The target is Immunity protein 26.

Target sequence: MNKQRDKIGALFSLELSAGQIAFGRKVNKEESVFFDFVTDTLSPESIAKAYESRVAFRIPVMKYAVTSGRWKIVDCSRPVGPELAQPGKYFMQDKLTGAFSIYQQGEISPCDRIDVEGLECAAVWEPEHVEDRLRDYFARKPNLWFEQLKPV

Starting nanobody sequence: EVQLLESGGGLVQPGGSLRLSCAASGFTLSKYTMSWVRQAPGKGPEWVSGIFFFSGSTYYAASVKGRFTISRDNSKNTLYLQMNSLRAEDTAVYYCARQDFTPGGSDSDPRGQGTLVTVSS

This is the structural model for those sequences.
């Protein structure tokens, strides 16, 4: 297992199940995107296809997902365009009081429930849970962890 | 064993200052979003302030913004609330609370037993 640097713009591969490979990319300081593309072959062609694919979801992930070598960096050569680098919005909900806030790359503002509709929770994902979410995504199933984090 | 122990409450005059502490044991404080919540006599709990574990960003209820500062010292595993320009309406029991917003996280998060702040002339 080889240590890797946490680097903006890095494309990395994830092994989901025997022979299935998915791709993610670190697009800014805090966030990675995961592509709507899965393959059985890691090659220059599959790497190019991943870059061209639609984003399935965008989330923060624990840095050790890449730095530990669990997810392998397969390319660092392309710049991140401004559209992809733009920080996403997330909600936070206090578990004791139910109070809502909007999070966007370091900025947090209290808000109302209506303001958080359609947003993901400002959770930071463990690599194994991201792998589960991708397996569910490609199987067209709901993901337990995403559902657990919805506003209540 | 997870524990949160609040301290630093007391009687203070309007316009005064207090610093609350929350010593955490049994877990690493920096791995969790932490908050301060207060409860005045006869009222429901009111969220006061939070610090997001991932970015360290702080956020505040409108009623305390500009007067209160949340912070943490990860080397001491301790959360703080600096309260300045205190008003009578700040009188409450103050609790620190651990929040778990990770996938697979606990539905039940610990909080301390609280520390009483009384603001009275």

Every structure and outcome below is a computed view of the interface, and none is a laboratory measurement.

Binder Tyr59, in CDR2, rests against target Met92, Ser101 and Ile108. Imagine a design that differs from the starting nanobody only by p.Tyr59Leu. How does its affinity compare?

Prediction: Its expected affinity is much lower, so the starting nanobody remains the incumbent, the best design so far. No reliable binding arrangement emerges. Leucine may be unable to cover the surface that the tyrosine spans.

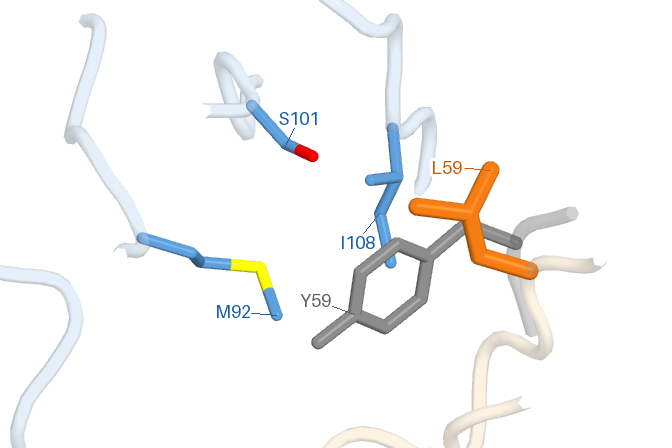
Binder p.Tyr59Leu is shown with target Met92, Ser101 and Ile108, with the old side chain gray, the new one orange and target residues blue. Throughout, dashed lines are the polar contacts of just the one model drawn; the discussion ignores those that don't recur across predictions.

Binder Asp100, in CDR3, hydrogen-bonds through its backbone to target Lys95. Where does p.Asp100Val land relative to the incumbent?

Prediction: Below it, with an uncertain placement on the target. Valine has the same backbone groups, so the old contact does not explain the drop. Its branched side chain might alter the loop's shape.

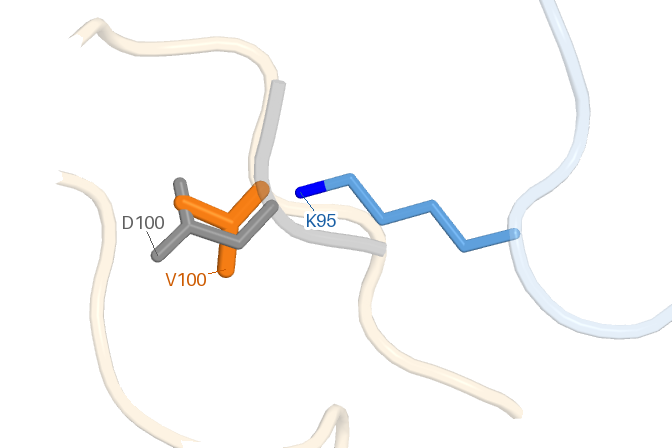
Binder p.Asp100Val is shown with target Lys95.

Binder Ser57, in CDR2, touches target Gly106 and Ile108 and hydrogen-bonds to the Gly106 backbone. In CDR3, the backbone of binder Gly104 bonds to target Gln148. Does the nanobody bind better with p.Ser57Asn/p.Gly104Asn?

Prediction: No, modelled binding is far worse, and the new contacts cannot be read reliably. Either larger side chain could crowd a close approach, but their effects are not separated.

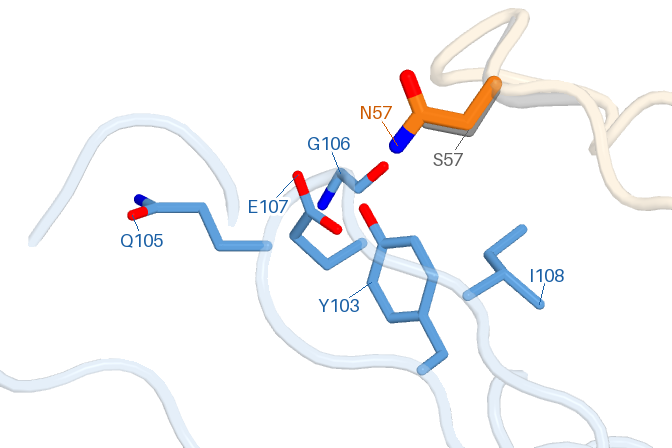
Binder p.Ser57Asn is overlaid on the earlier design's pose, beside target Tyr103, Gln105, Gly106, Glu107 and Ile108.

Binder Tyr59 lies against target Met92, Ser101 and Ile108, while binder Gln99, in CDR3, hydrogen-bonds to target Asp94 and the Lys95 backbone. Does the p.Tyr59Phe/p.Gln99Lys design bind less or more avidly than the incumbent?

Prediction: It is expected to bind far less avidly, and its position on the target is unresolved. Losing the hydroxyl could matter, as could placing a positive charge beside target Lys95.

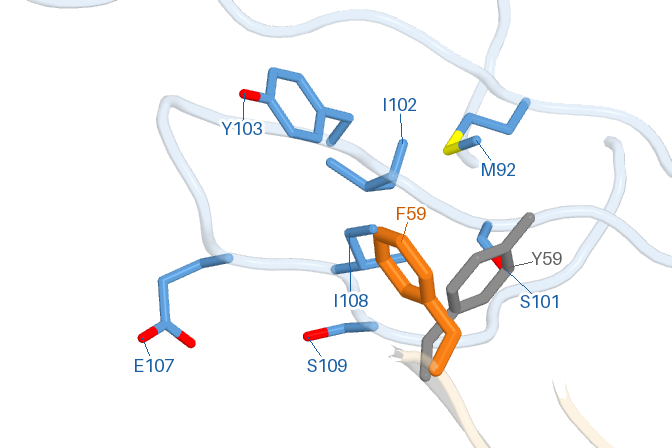
Binder p.Tyr59Phe is overlaid on the earlier design's pose, among target residues including Met92, Ser101 and Ile108.

Binder Ser57 meets target Gly106 and Ile108, and binder Phe101, in CDR3, sits against target Gln93, Lys95 and Cys121. Suppose the incumbent gains p.Ser57Asn/p.Phe101Trp. How does its affinity compare?

Prediction: Computed affinity is lower. Binder Asn57 keeps the bond to target Gly106 but leaves Ile108. Binder Trp101 retains the old contacts and adds target Met92 and a hydrogen bond to the Gln93 backbone. Meanwhile, binder Phe54, Ser55 and Tyr59 lose touch with target Pro60, Tyr103 and Ser101, respectively. The added bulk may unseat CDR2, outweighing the local gains.

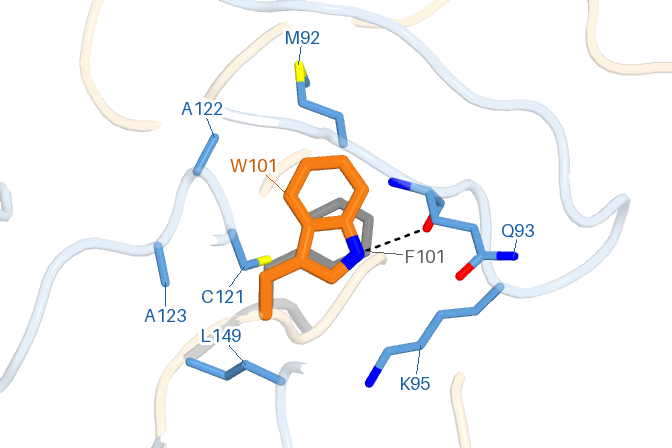
Binder p.Phe101Trp is shown with target residues including Met92, Gln93, Lys95 and Cys121.

Binder Ser55, in CDR2, leans on target Tyr103, and binder Gly105, in CDR3, only grazes target Gln148. Where does p.Ser55Gly/p.Gly105Glu stand against the incumbent?

Prediction: Far below it, without a dependable structure for the complex. Glycine removes a small contact and may loosen CDR2, while glutamate may bring an unsuitable charge to CDR3. Either could be responsible.

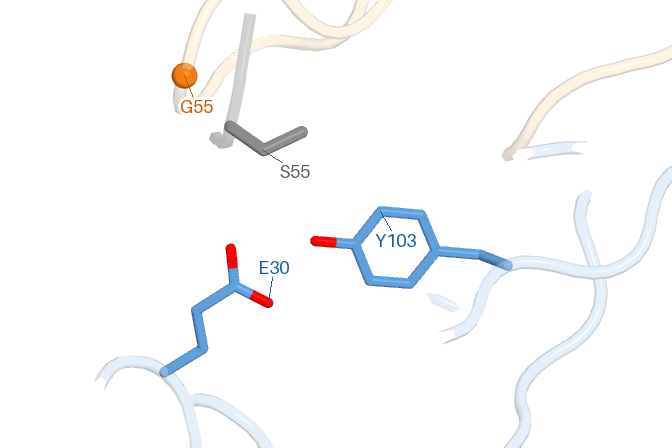
Binder p.Ser55Gly is overlaid on the earlier design's pose, beside target Glu30 and Tyr103.

Binder Phe54, in CDR2, nestles against target Glu30, Pro60 and Val124. The backbone of binder Ser106, in CDR3, hydrogen-bonds to target Lys95. Does p.Phe54Tyr/p.Ser106Gly improve binding?

Prediction: No, predicted binding is worse, and the docking is too uncertain to interpret. A hydroxyl may fit poorly on this partly nonpolar patch, or glycine may make CDR3 too flexible.

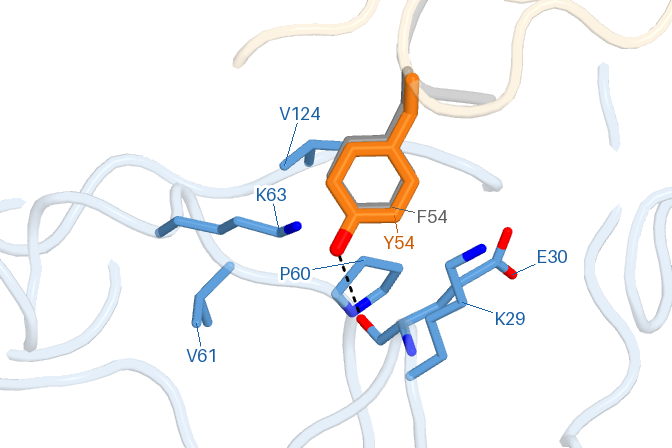
Binder p.Phe54Tyr is shown with target residues including Glu30, Pro60 and Val124.

Binder Phe52, in CDR2, contacts target Met92, Tyr103 and Ala122, while binder Thr102, in CDR3, brushes target Val124 and Leu149. Is binding less or more avid with p.Phe52Tyr/p.Thr102Val?

Prediction: Modelled binding is far more avid, and this design becomes the incumbent. Binder Tyr52 keeps the ring's contacts, reaches target Ile108 and hydrogen-bonds to the Ala122 backbone. Binder Val102 only skims target Met62, Ala123, Val124 and Leu149. Nearby, binder Phe101 trades contact with target Gln93 and Lys95 for a backbone-to-backbone bond with Val124, and binder Pro103 loses its bond to target His129. The new hydroxyl plausibly anchors the ring, although this pair alone cannot assign the credit.

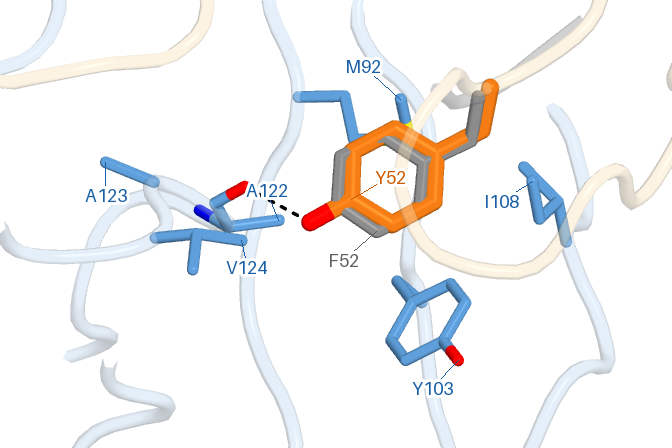
Binder p.Phe52Tyr is shown with target residues including Met92, Tyr103, Ile108 and Ala122.

Binder Tyr59 still covers target Met92, Ser101 and Ile108, and binder Gly104 keeps its backbone bond to target Gln148. Picture the incumbent with p.Tyr59Trp/p.Gly104Asp. What happens to its affinity?

Prediction: Expected affinity falls steeply. Binder Trp59 adds contact with target Pro110 and a hydrogen bond to Ser101, but binder Trp47 loses target Ala99 and Pro110, and binder Tyr52 no longer rests against target Ala122. Binder Asp104 gives up the bond to target Gln148 and scarcely reaches Trp145. The larger ring may displace its neighbors, or the loop may need glycine.

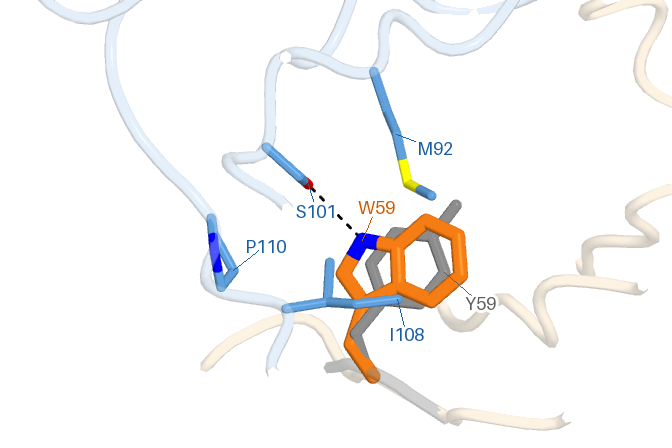
Binder p.Tyr59Trp is shown with target Met92, Ser101, Ile108 and Pro110.

In CDR3, binder Pro103 sits against target Trp125, His129, Trp145 and Leu149, and binder Asp109 forms a salt bridge with target Lys95. Where does p.Pro103Thr/p.Asp109Tyr land relative to the incumbent?

Prediction: Above it, and both substitutions are carried forward. Binder Thr103 stays against target Trp125 and His129, pairs backbone to backbone with Val124, and hydrogen-bonds to His129 and the Glu126 backbone. Binder Tyr109 lies along target Lys95 in place of the salt bridge. Binder Phe101 leaves target Cys121, and binder Gly104 and Gly105 lose their bonds to target Gln148. Threonine offers a backbone NH and a hydroxyl that proline lacks, which may repay these losses, though the tyrosine could also contribute.

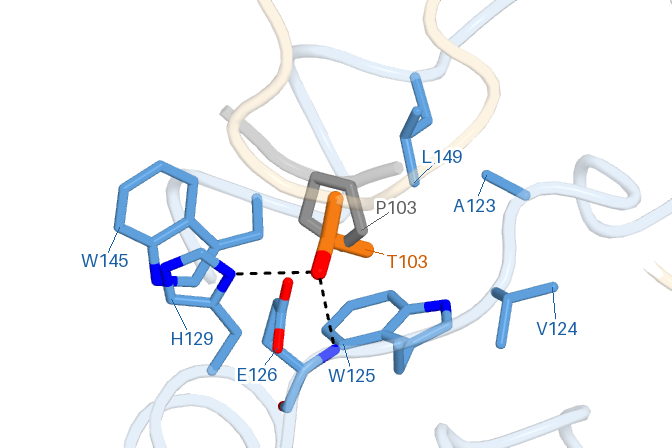
Binder p.Pro103Thr is shown with target residues including Val124, Trp125, Glu126 and His129.

Binder Ser57 bonds to the backbone of target Gly106 and touches Ile108, while binder Asp100 now has no lasting target contact. Does the nanobody bind better with p.Ser57Tyr/p.Asp100Gln?

Prediction: No, computed binding is much worse. Binder Tyr57 spreads over target Gly106, Glu107 and Ile108 without the hydrogen bond, and binder Gln100 finds no steady partner. Binder Trp47, Ser55 and Gln99 lose packing against target Ala99, Tyr103 and Lys95, respectively. Binder position 57 may need a small residue, but losing Asp100 could also disturb CDR3.

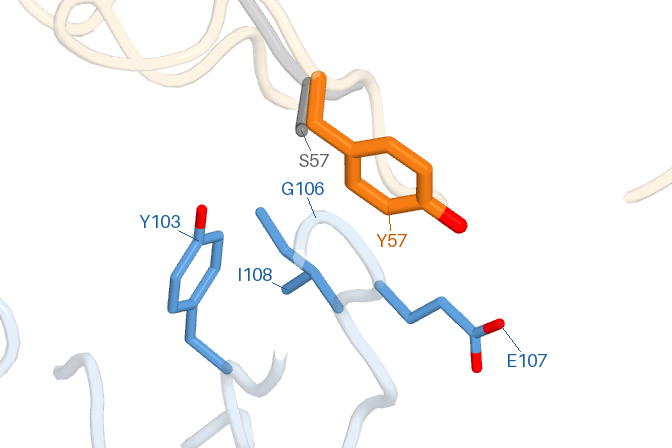
Binder p.Ser57Tyr is shown with target Tyr103, Gly106, Glu107 and Ile108.

Binder Tyr52 fits against target Met92, Tyr103, Ile108 and Ala122, bonding to the Ala122 backbone. Does the p.Tyr52Phe design bind less or more avidly than the incumbent?

Prediction: It is expected to bind much less avidly, and no trustworthy pose is found. Only the hydroxyl is removed, which supports the inference that its hydrogen bond is an important anchor.

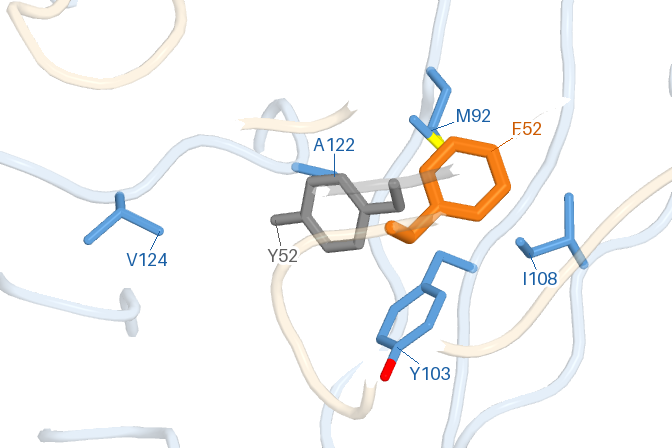
Binder p.Tyr52Phe is shown with target Met92, Tyr103, Ile108, Ala122 and Val124.

In the incumbent, binder Tyr52 holds those same contacts, and binder Val102 now rests on target Glu126. Imagine restoring both starting residues with p.Tyr52Phe/p.Val102Thr. How does affinity compare?

Prediction: Modelled affinity is lower. Binder Phe52 keeps only target Met92 and Tyr103, and binder Thr102 grazes target Met62, Val124 and Glu126. Binder Ser57 and Tyr109 gain packing against target Gly106 and Leu96, respectively, while binder Trp47 loses target Ala99. The missing hydroxyl again seems the likely cause. The drop is smaller than with p.Tyr52Phe alone, so valine shows no independent benefit here.

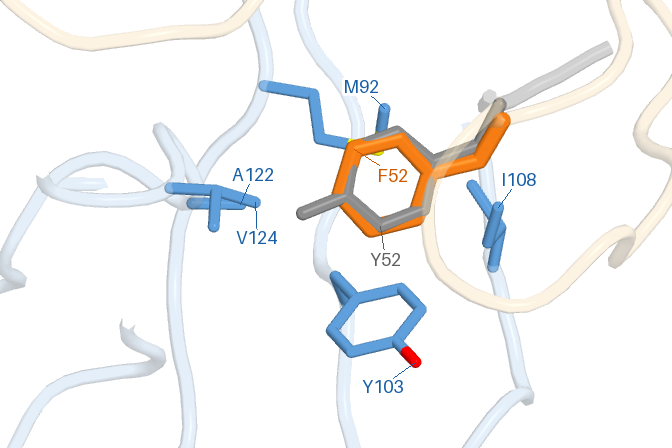
The binder's p.Tyr52Phe substitution from this pair is shown with target Met92, Tyr103, Ile108, Ala122 and Val124.

Binder Gly105 has no persistent contact with the target. Where does p.Gly105Arg stand against the incumbent?

Prediction: Above it, and this design takes over as the incumbent. Binder Arg105 forms a salt bridge with target Glu126. Its long, positive side chain probably helps by reaching an acidic group that glycine cannot. That would also fit the poor showing of the earlier design with glutamate here.

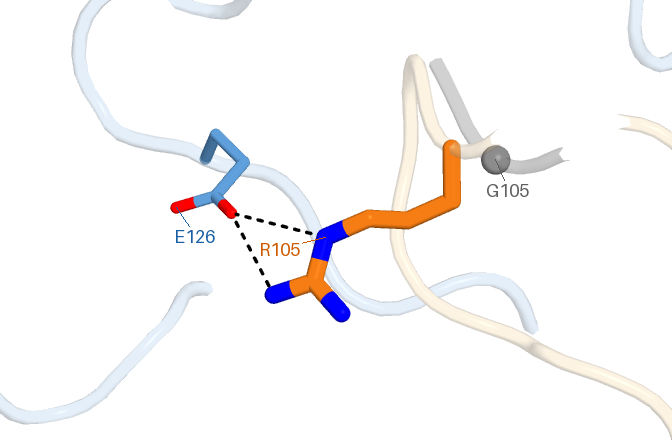
Binder p.Gly105Arg is shown with target Glu126.

Binder Tyr59 remains against target Met92, Ser101 and Ile108. Does p.Tyr59Phe on its own improve binding?

Prediction: No, predicted binding is far worse. Binder Phe59 touches the same residues, so its own contacts do not explain the loss. Binder Tyr52, however, loses packing against target Ile108 and Ala122, suggesting that Tyr59 helps to position that ring.

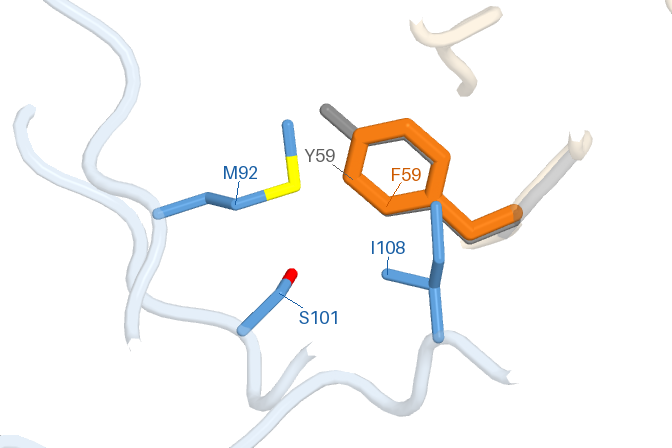
Binder p.Tyr59Phe is shown with target Met92, Ser101 and Ile108.

Which design ranks highest overall?

The design carrying p.Phe52Tyr/p.Thr102Val/p.Pro103Thr/p.Gly105Arg/p.Asp109Tyr ranks far above the start, and its interface is predicted with confidence.

Its sequence: EVQLLESGGGLVQPGGSLRLSCAASGFTLSKYTMSWVRQAPGKGPEWVSGIYFFSGSTYYAASVKGRFTISRDNSKNTLYLQMNSLRAEDTAVYYCARQDFVTGRSDSYPRGQGTLVTVSS

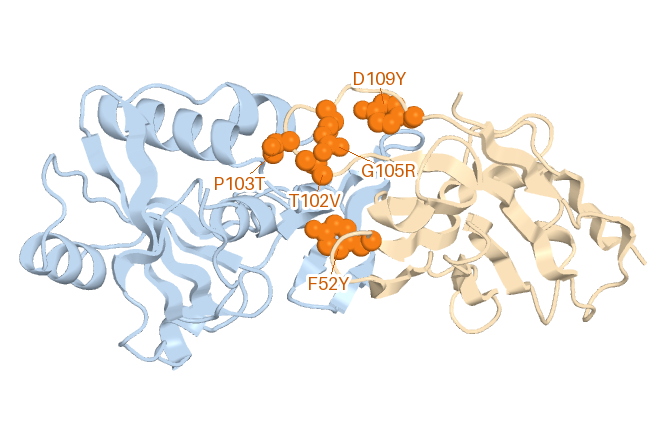
The final complex is shown with the target pale blue, the binder pale orange and the side chains that differ from the start as orange spheres.

What does this target want from a binder?

In CDR2, the predictions favor tyrosines at binder positions 52 and 59, both against target Met92 and Ile108, with Tyr52 bonded to the backbone of target Ala122. Around them, the best design retains binder Phe53 and Phe54 against target Val124, small serines at binder positions 55 and 57, and framework Trp47 against target Asp94, Thr97, Ala99 and Pro110.

In CDR3, they favor hydrogen bonds to the target backbone: from binder Gln99 to target Gln93 and Lys95, and from binder Phe101 and Thr103 to target Val124. Binder Thr103, which also bonds to target His129, and binder Tyr109, against target Lys95, are supported only as a pair. A long, positive side chain at binder position 105, facing target Glu126, is supported on its own.

The predictions argue most clearly against removing the hydroxyl at binder position 52 or 59, or putting leucine at 59. They also disfavor valine at 100 and, on the weaker evidence of paired substitutions, extra bulk at 57, 59, 101 or 104. New contacts at one position appear to be a poor trade when they unseat the surrounding CDR2 residues.